Designing a minibinder against a bacterial anti-sigma factor antagonist

A lone arginine on a loop stands out in the binding site of this bacterial anti-sigma factor antagonist. The rest of the site is helical, mixing hydrophobic side chains with small polar ones and several more positive charges.

Target sequence: MELSEKKAGKVTVLTLDGRLDASSATDFKDTIKRLIGNNEKFLVIDMKDVTFVDSTGLGGLISCLRNINKANGEIKISSLRDDVRAIFELTRLHSLFEIFHDEQTAVAHFED

Starting 64-residue binder: SMSVEEVFQSMTRDDLRGFFAIVNEEDLREMARNAEEDGDPELAQEFRNGADEYIEFMAEEAQQ

Here is the predicted structure of the unmutated complex.
């Protein structure tokens, strides 16, 4: 899985490309820990190019949510593909995360 | 935002059937181990509670 970052004001957009599973969850969690350590705690996770998520990937997302909340930050998700969105709905992750159709809308919601 | 436990408590039986079709006992226990290794024992306990709920749910499904 490839990870890329860009800034949009106070928000860091982390774009995931590939599979969010046991092979990638550690790198994802480590990236979030690094961002928190740099006081980058307002995050959009852009999942437009995420093609697969399993239970290990879901657990990684939940772990990151808890770490961001402990840092008094906020994490939002954008651009879920239909099959990944269905998994989020079945597992009720849409009750844990704010999910947006696109990155721009997610970023805009950090302004209240 | 809701905790993992609060999300579970809000689920209907149909919701749980859908959830447990994706995430089983072994998955939840592995999530718990990973949370323990990450230094989040509260989350680890929430995943262990979920694994126990999976077992109870499957036992009830077997009885109908």
């Amino acid at each position: 899985m490839e990870l890329s970052e860009k800034k949009a004001g106070k928000v860091t957009v982390l774009t995931l490309d590939g599979r969010l599973d046991a092979s990638s969850a550690t790198d994802f969690k480590d990236t979030i820990k690094r961002l928190i350590g740099n006081n980058e705690k307002f995050l959009v996770i852009d999942m437009k190019d995420v093609t697969f998520v399993d239970s290990t990937g879901l657990g990684g997302l939940i772990s990151c949510l808890r770490n961001i909340n402990k840092a008094n930050g906020e994490i939002k998700i954008s651009s879920l593909r239909d099959d990944v969105r269905a998994i989020f709905e079945l597992t009720r992750l849409h009750s844990l995360f704010e999910i947006f159709h696109d990155e721009q809308t997610a970023v805009a919601h950090f302004e209240d | 935002s809701m905790s993992v436990e609060e999300v579970f408590q809000s689920m209907t039986r149909d919701d749980l059937r859908g959830f447990f079709a994706i995430v089983n006992e072994e998955d939840l226990r592995e999530m718990a181990r990973n949370a323990e290794e990450d230094g989040d024992p509260e989350l680890a306990q929430e995943f262990r509670n979920g694994a126990d709920e999976y077992i109870e749910f499957m036992a009830e499904e077997a009885q109908q």

In the starting model, the binder's first two helices and their connecting loop lay against target Leu90, Thr91, Arg92 and Leu96. Its third and fourth helices covered the stretch from target Ser55 to Arg66. All structures and binding effects here are computed estimates, and confirming them would take experiments. Each trial made one replacement in the current lead, initially the starting design.

1. With p.Asp15Glu, predicted affinity decreased. Asp15, in the binder's second helix, both formed a salt bridge with target Arg92 and packed against it. Glutamate kept the bridge but lost the packing, suggesting that its extra methylene preserved the charge pairing at the expense of a close fit.

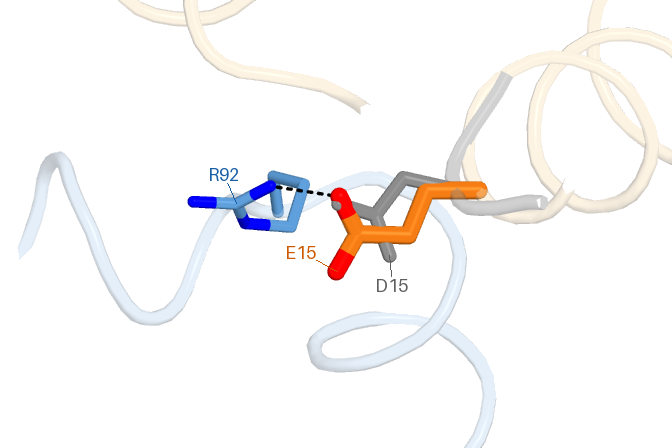
Close-up of p.Asp15Glu beside target Arg92, with the old side chain gray, the new one orange and target residues blue. Dashes in these pictures mark polar contacts in a single prediction; the text goes by what most predictions agree on, which may be fewer bonds.

2. The replacement p.Glu46Gln was predicted to weaken binding greatly. Glu46, in the binder's fourth helix, had formed a salt bridge with target Arg66. Glutamine has a similar shape but no charge. The variant could not be placed reliably on the target, so it was unclear whether the missing bridge was the cause.

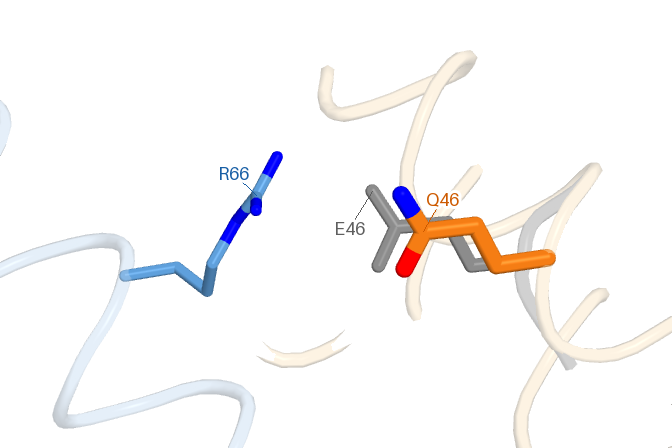
The p.Glu46Gln replacement with target Arg66.

3. Predicted binding was much weaker with p.Leu43Met. From the fourth helix, binder Leu43 had rested against target Ile62, Ser63 and Arg66. Methionine is also hydrophobic, but it is longer, unbranched and more flexible. No dependable complex emerged, perhaps because this spot needed leucine's compact shape.

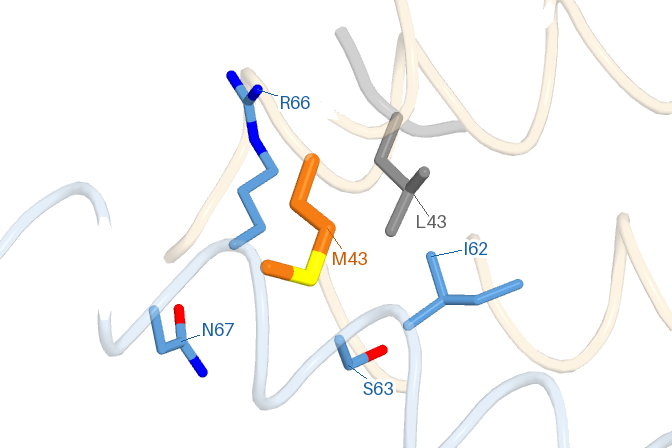
The p.Leu43Met replacement among target Ile62, Ser63, Arg66 and Asn67.

4. For p.Met11Gln, predicted affinity fell sharply. Met11, in the loop after the binder's first helix, had leaned on target Arg92, and the variant's position on the target was uncertain. Arginine has a hydrocarbon stem beneath its charged tip, and methionine probably suited that surface better than a polar amide did.

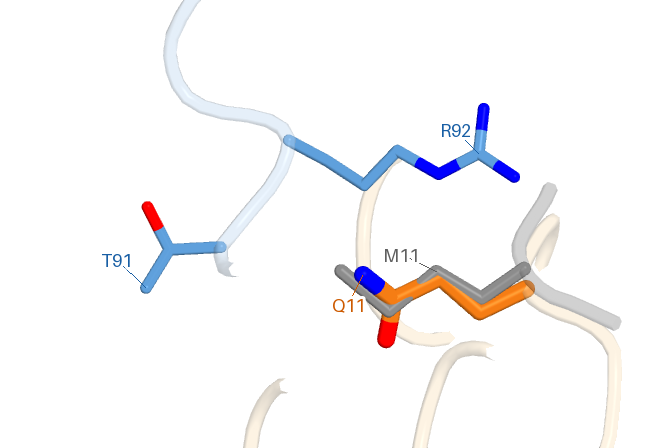
The p.Met11Gln replacement near target Thr91 and Arg92.

5. The p.Asp38Glu trial was predicted to impair binding severely. Asp38, in the binder's third helix, had paired with target Lys29 through a salt bridge. Glutamate retained the charge yet gave no trustworthy binding arrangement, which hinted that the reach of the acid mattered.

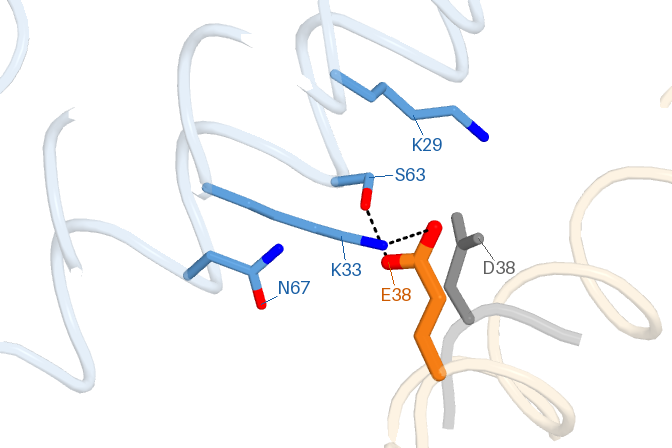
The p.Asp38Glu replacement with target Lys29, Lys33, Ser63 and Asn67.

6. Introducing p.Asp27Tyr made predicted binding far weaker. Binder Asp27, also in the third helix, had sat against target Ser55 and hydrogen-bonded to it. The tyrosine variant had no well-defined placement. A bulky aromatic ring may have been unable to fit where a small carboxylate met the serine.

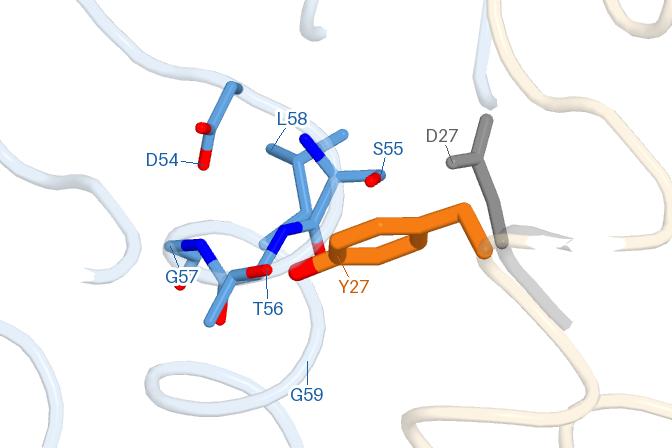
The p.Asp27Tyr variant laid onto the earlier design's pose, near target Asp54, Ser55, Thr56 and Gly59.

7. With p.Asp38Asn, predicted affinity decreased steeply. Asparagine roughly matches aspartate in size but cannot make the salt bridge to target Lys29, and the modelled complex was unreliable. Together with trial 5, this suggested that binder position 38 needed both a negative charge and a short side chain.

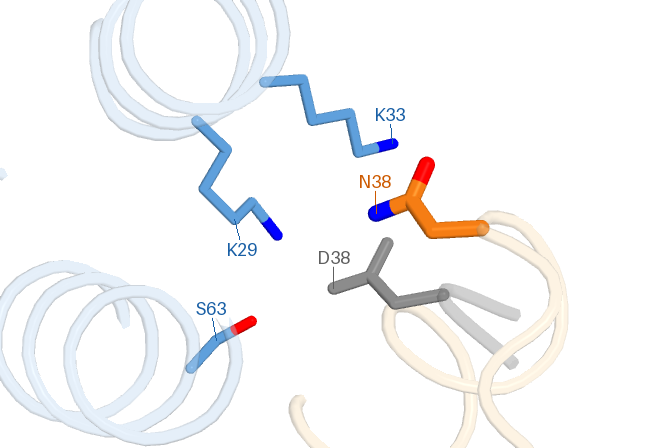
The p.Asp38Asn replacement with target Lys29, Lys33 and Ser63.

8. The replacement p.Leu43Asn was predicted to weaken binding drastically. It put a polar amide where binder Leu43 had met target Ile62, Ser63 and Arg66, and no convincing complex resulted. Since methionine had also fared badly, the position appeared to depend on hydrophobicity and shape together.

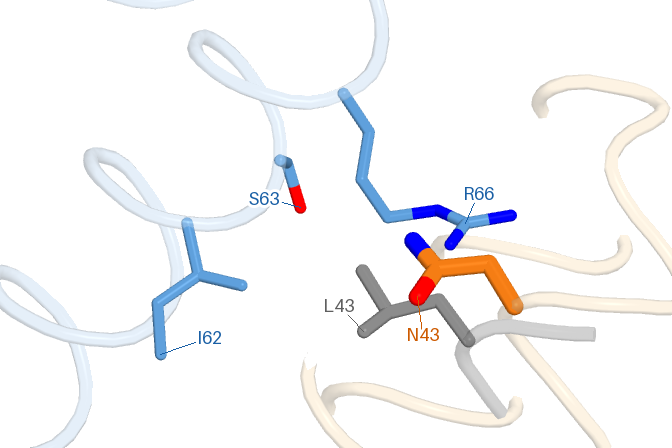
The p.Leu43Asn replacement beside target Ile62, Ser63 and Arg66.

9. Predicted affinity dropped a long way with p.Met11Asp. An acid near target Arg92 could in principle form a salt bridge, but this variant found no reliable position on the target. As with glutamine, the likely cost was the loss of binder Met11's nonpolar contact with the arginine.

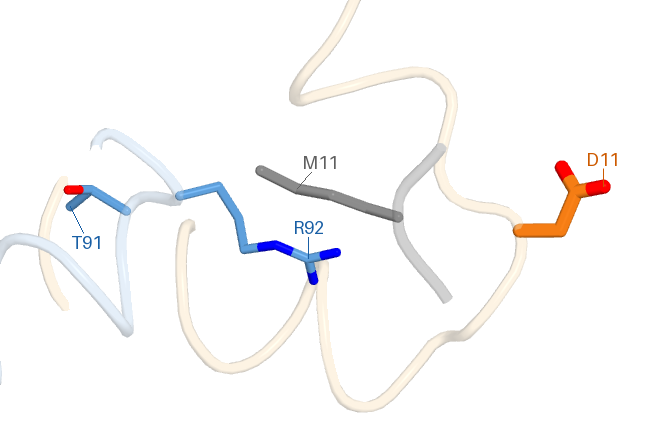
The p.Met11Asp variant overlaid on the earlier design's pose, with target Thr91 and Arg92.

10. The p.Glu46Thr trial was predicted to strengthen binding. Binder Glu46's salt bridge to target Arg66 disappeared, and threonine made no consistent target contact. Binder Glu42 also lost its bridge to Arg66, while binder Asp40 went from a salt bridge with target Lys70 to packing against it. These contacts did not explain the gain. They did show that the Glu46 bridge was dispensable, so its loss alone could not account for trial 2. This variant became the current lead.

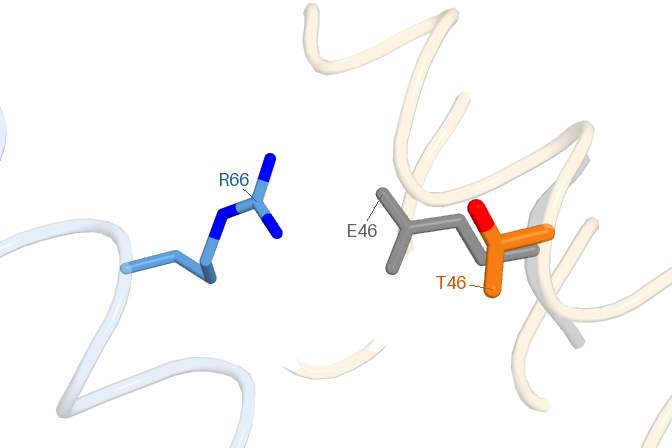
The p.Glu46Thr replacement with target Arg66.

11. Predicted binding became much weaker with p.Glu5Phe. In the current lead, Glu5 in the binder's first helix formed a salt bridge with target Arg66. Phenylalanine removed the charge and added a large hydrophobic ring, and the variant could not be positioned with confidence. Either change might have been responsible.

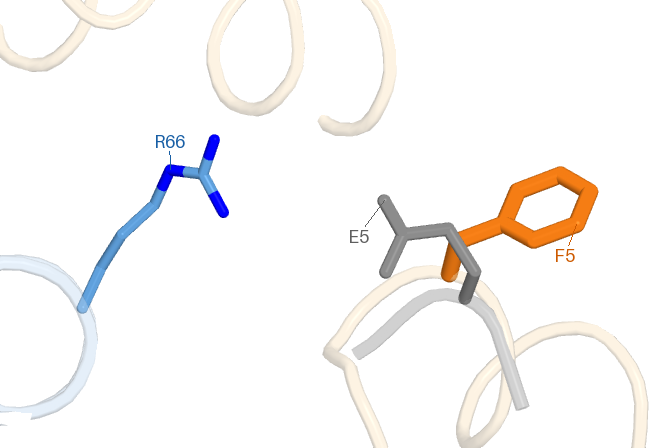
The p.Glu5Phe replacement with target Arg66.

12. With p.Gly39Glu, predicted affinity increased. Binder position 39, in the loop between the third and fourth helices, only grazed target Lys70 both before and after. Extra negative charge may have complemented this lysine- and arginine-rich region from a distance, but no new contact accounted for the gain. The current lead now carried both Thr46 and Glu39.

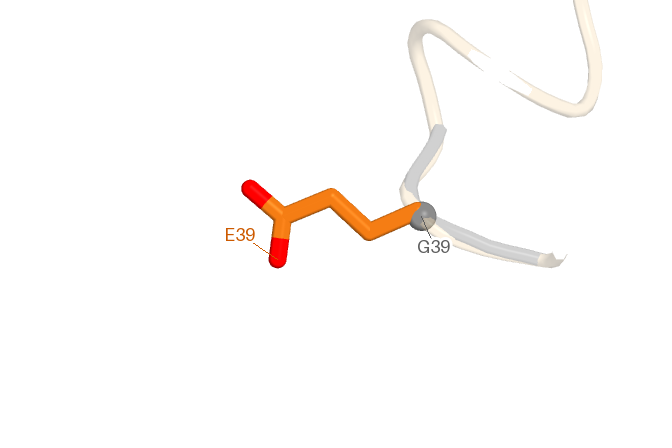
The p.Gly39Glu replacement, with no target residue close enough to be drawn.

13. The replacement p.Gly18Glu was predicted to impair binding greatly. Gly18, in the binder's second helix, had only brushed target Leu90. Glutamate packed against that leucine, but binder Ile22 lost its contact with target Ile87. Pressing a charged side chain onto this hydrophobic patch probably disturbed the neighbouring fit.

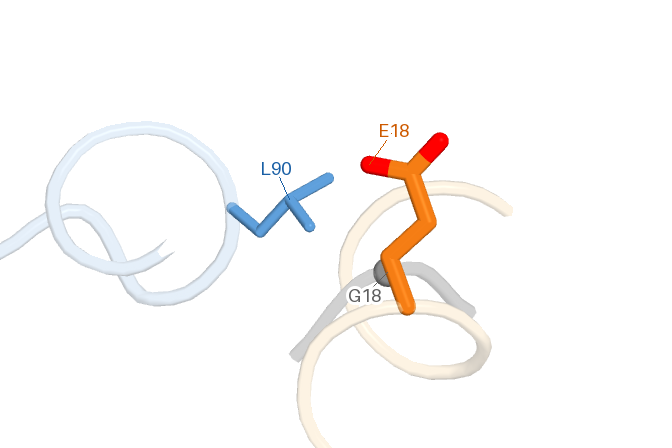
The p.Gly18Glu replacement beside target Leu90.

14. For p.Ser1Asn, predicted binding was essentially unchanged. At the binder's N-terminus, asparagine still touched target Leu96 but lost serine's hydrogen bond to its backbone. Meanwhile, binder Met2 gained packing against target Ser95, and binder Ser10 gained a hydrogen bond to target Arg92. These changes may have offset one another, and the current lead kept Ser1.

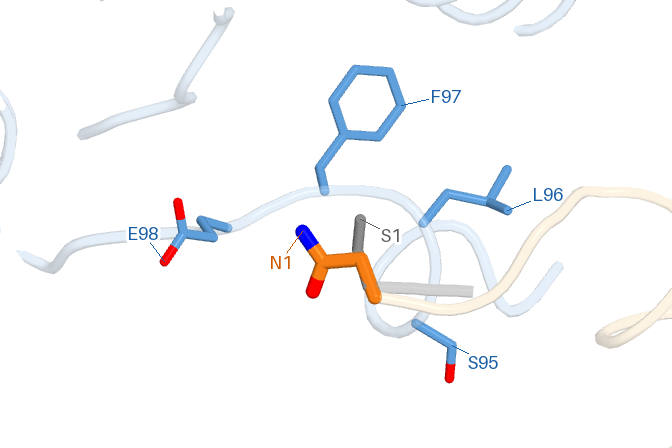
The p.Ser1Asn replacement with target Ser95, Leu96, Phe97 and Glu98.

15. Predicted affinity decreased with p.Ile22Leu. From the second helix, binder Ile22 had contacted target Ile87, Leu90 and Thr91. Leucine kept the last two but missed Ile87. The residues are isomers, so the position of the branch seemed to matter. As in trial 13, weaker predicted binding accompanied loss of the Ile87 contact.

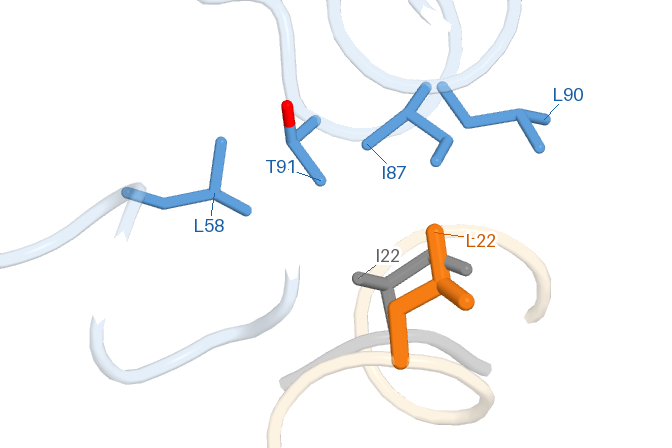
The p.Ile22Leu replacement among target Leu58, Ile87, Leu90 and Thr91.

16. The p.Ser10Glu trial left predicted affinity about the same. Ser10, in the binder's first helix, had made only glancing contact with target Arg92, and glutamate formed no lasting target contact. Simply placing an acid near the arginine brought no evident benefit, and the replacement was not kept.

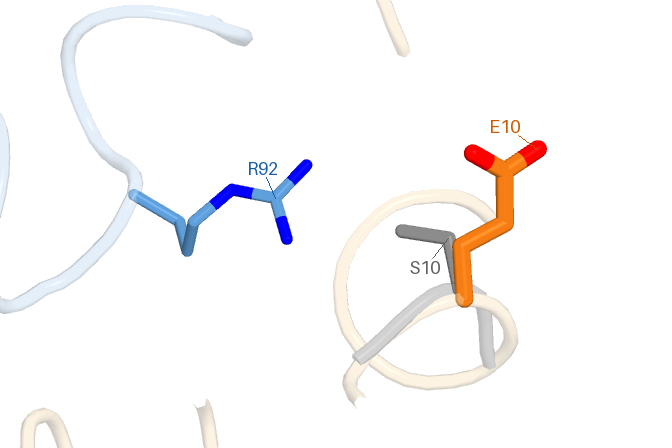
The p.Ser10Glu replacement with target Arg92.

The best design was the one from trial 12, combining p.Glu46Thr and p.Gly39Glu. Its predicted binding was far stronger than the starting design's, and its interface was modelled with confidence.

Final sequence: SMSVEEVFQSMTRDDLRGFFAIVNEEDLREMARNAEEDEDPELAQTFRNGADEYIEFMAEEAQQ

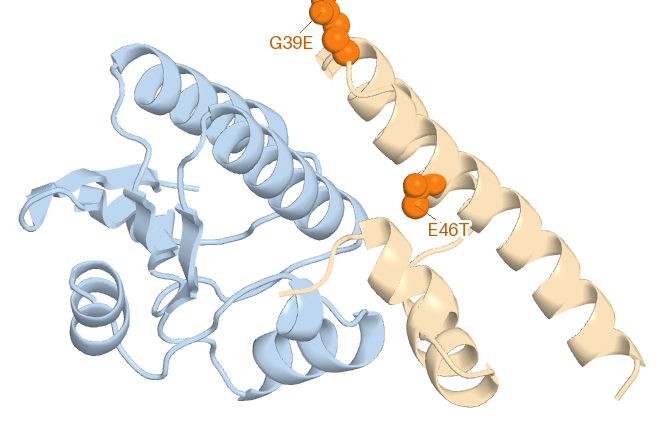
The whole final complex, with the target pale blue, the binder pale orange and the side chains that differ from the start as orange spheres.

For this target, the predictions favor closely fitting hydrophobic side chains: binder Met11 against target Arg92, Ile22 against target Ile87, Leu90 and Thr91, and Leu43 against target Ile62 and Arg66. Binder Val4, Val7, Phe19, Met31 and Phe47 added packing in the final model, although none was varied.

They also favor short acids at the polar contacts. Binder Asp15 paired with target Arg92, and Asp27 with target Ser55. Binder Asp38 ended up with target Lys33 and Ser63 in place of Lys29, while the untested Asp40 bridged to target Arg66. At the binder's periphery, Thr46 and Glu39 were preferred without clear contacts to explain why, and positions 1 and 10 tolerated the replacements tried.

The predictions argue against lengthening Asp15 or Asp38, neutralizing Asp38, making position 11 or 43 polar, and reshaping Ile22 or Leu43. They also disfavor aromatic rings at positions 5 and 27, glutamine at 46, and glutamate in place of Gly18 beside the target's hydrophobic patch.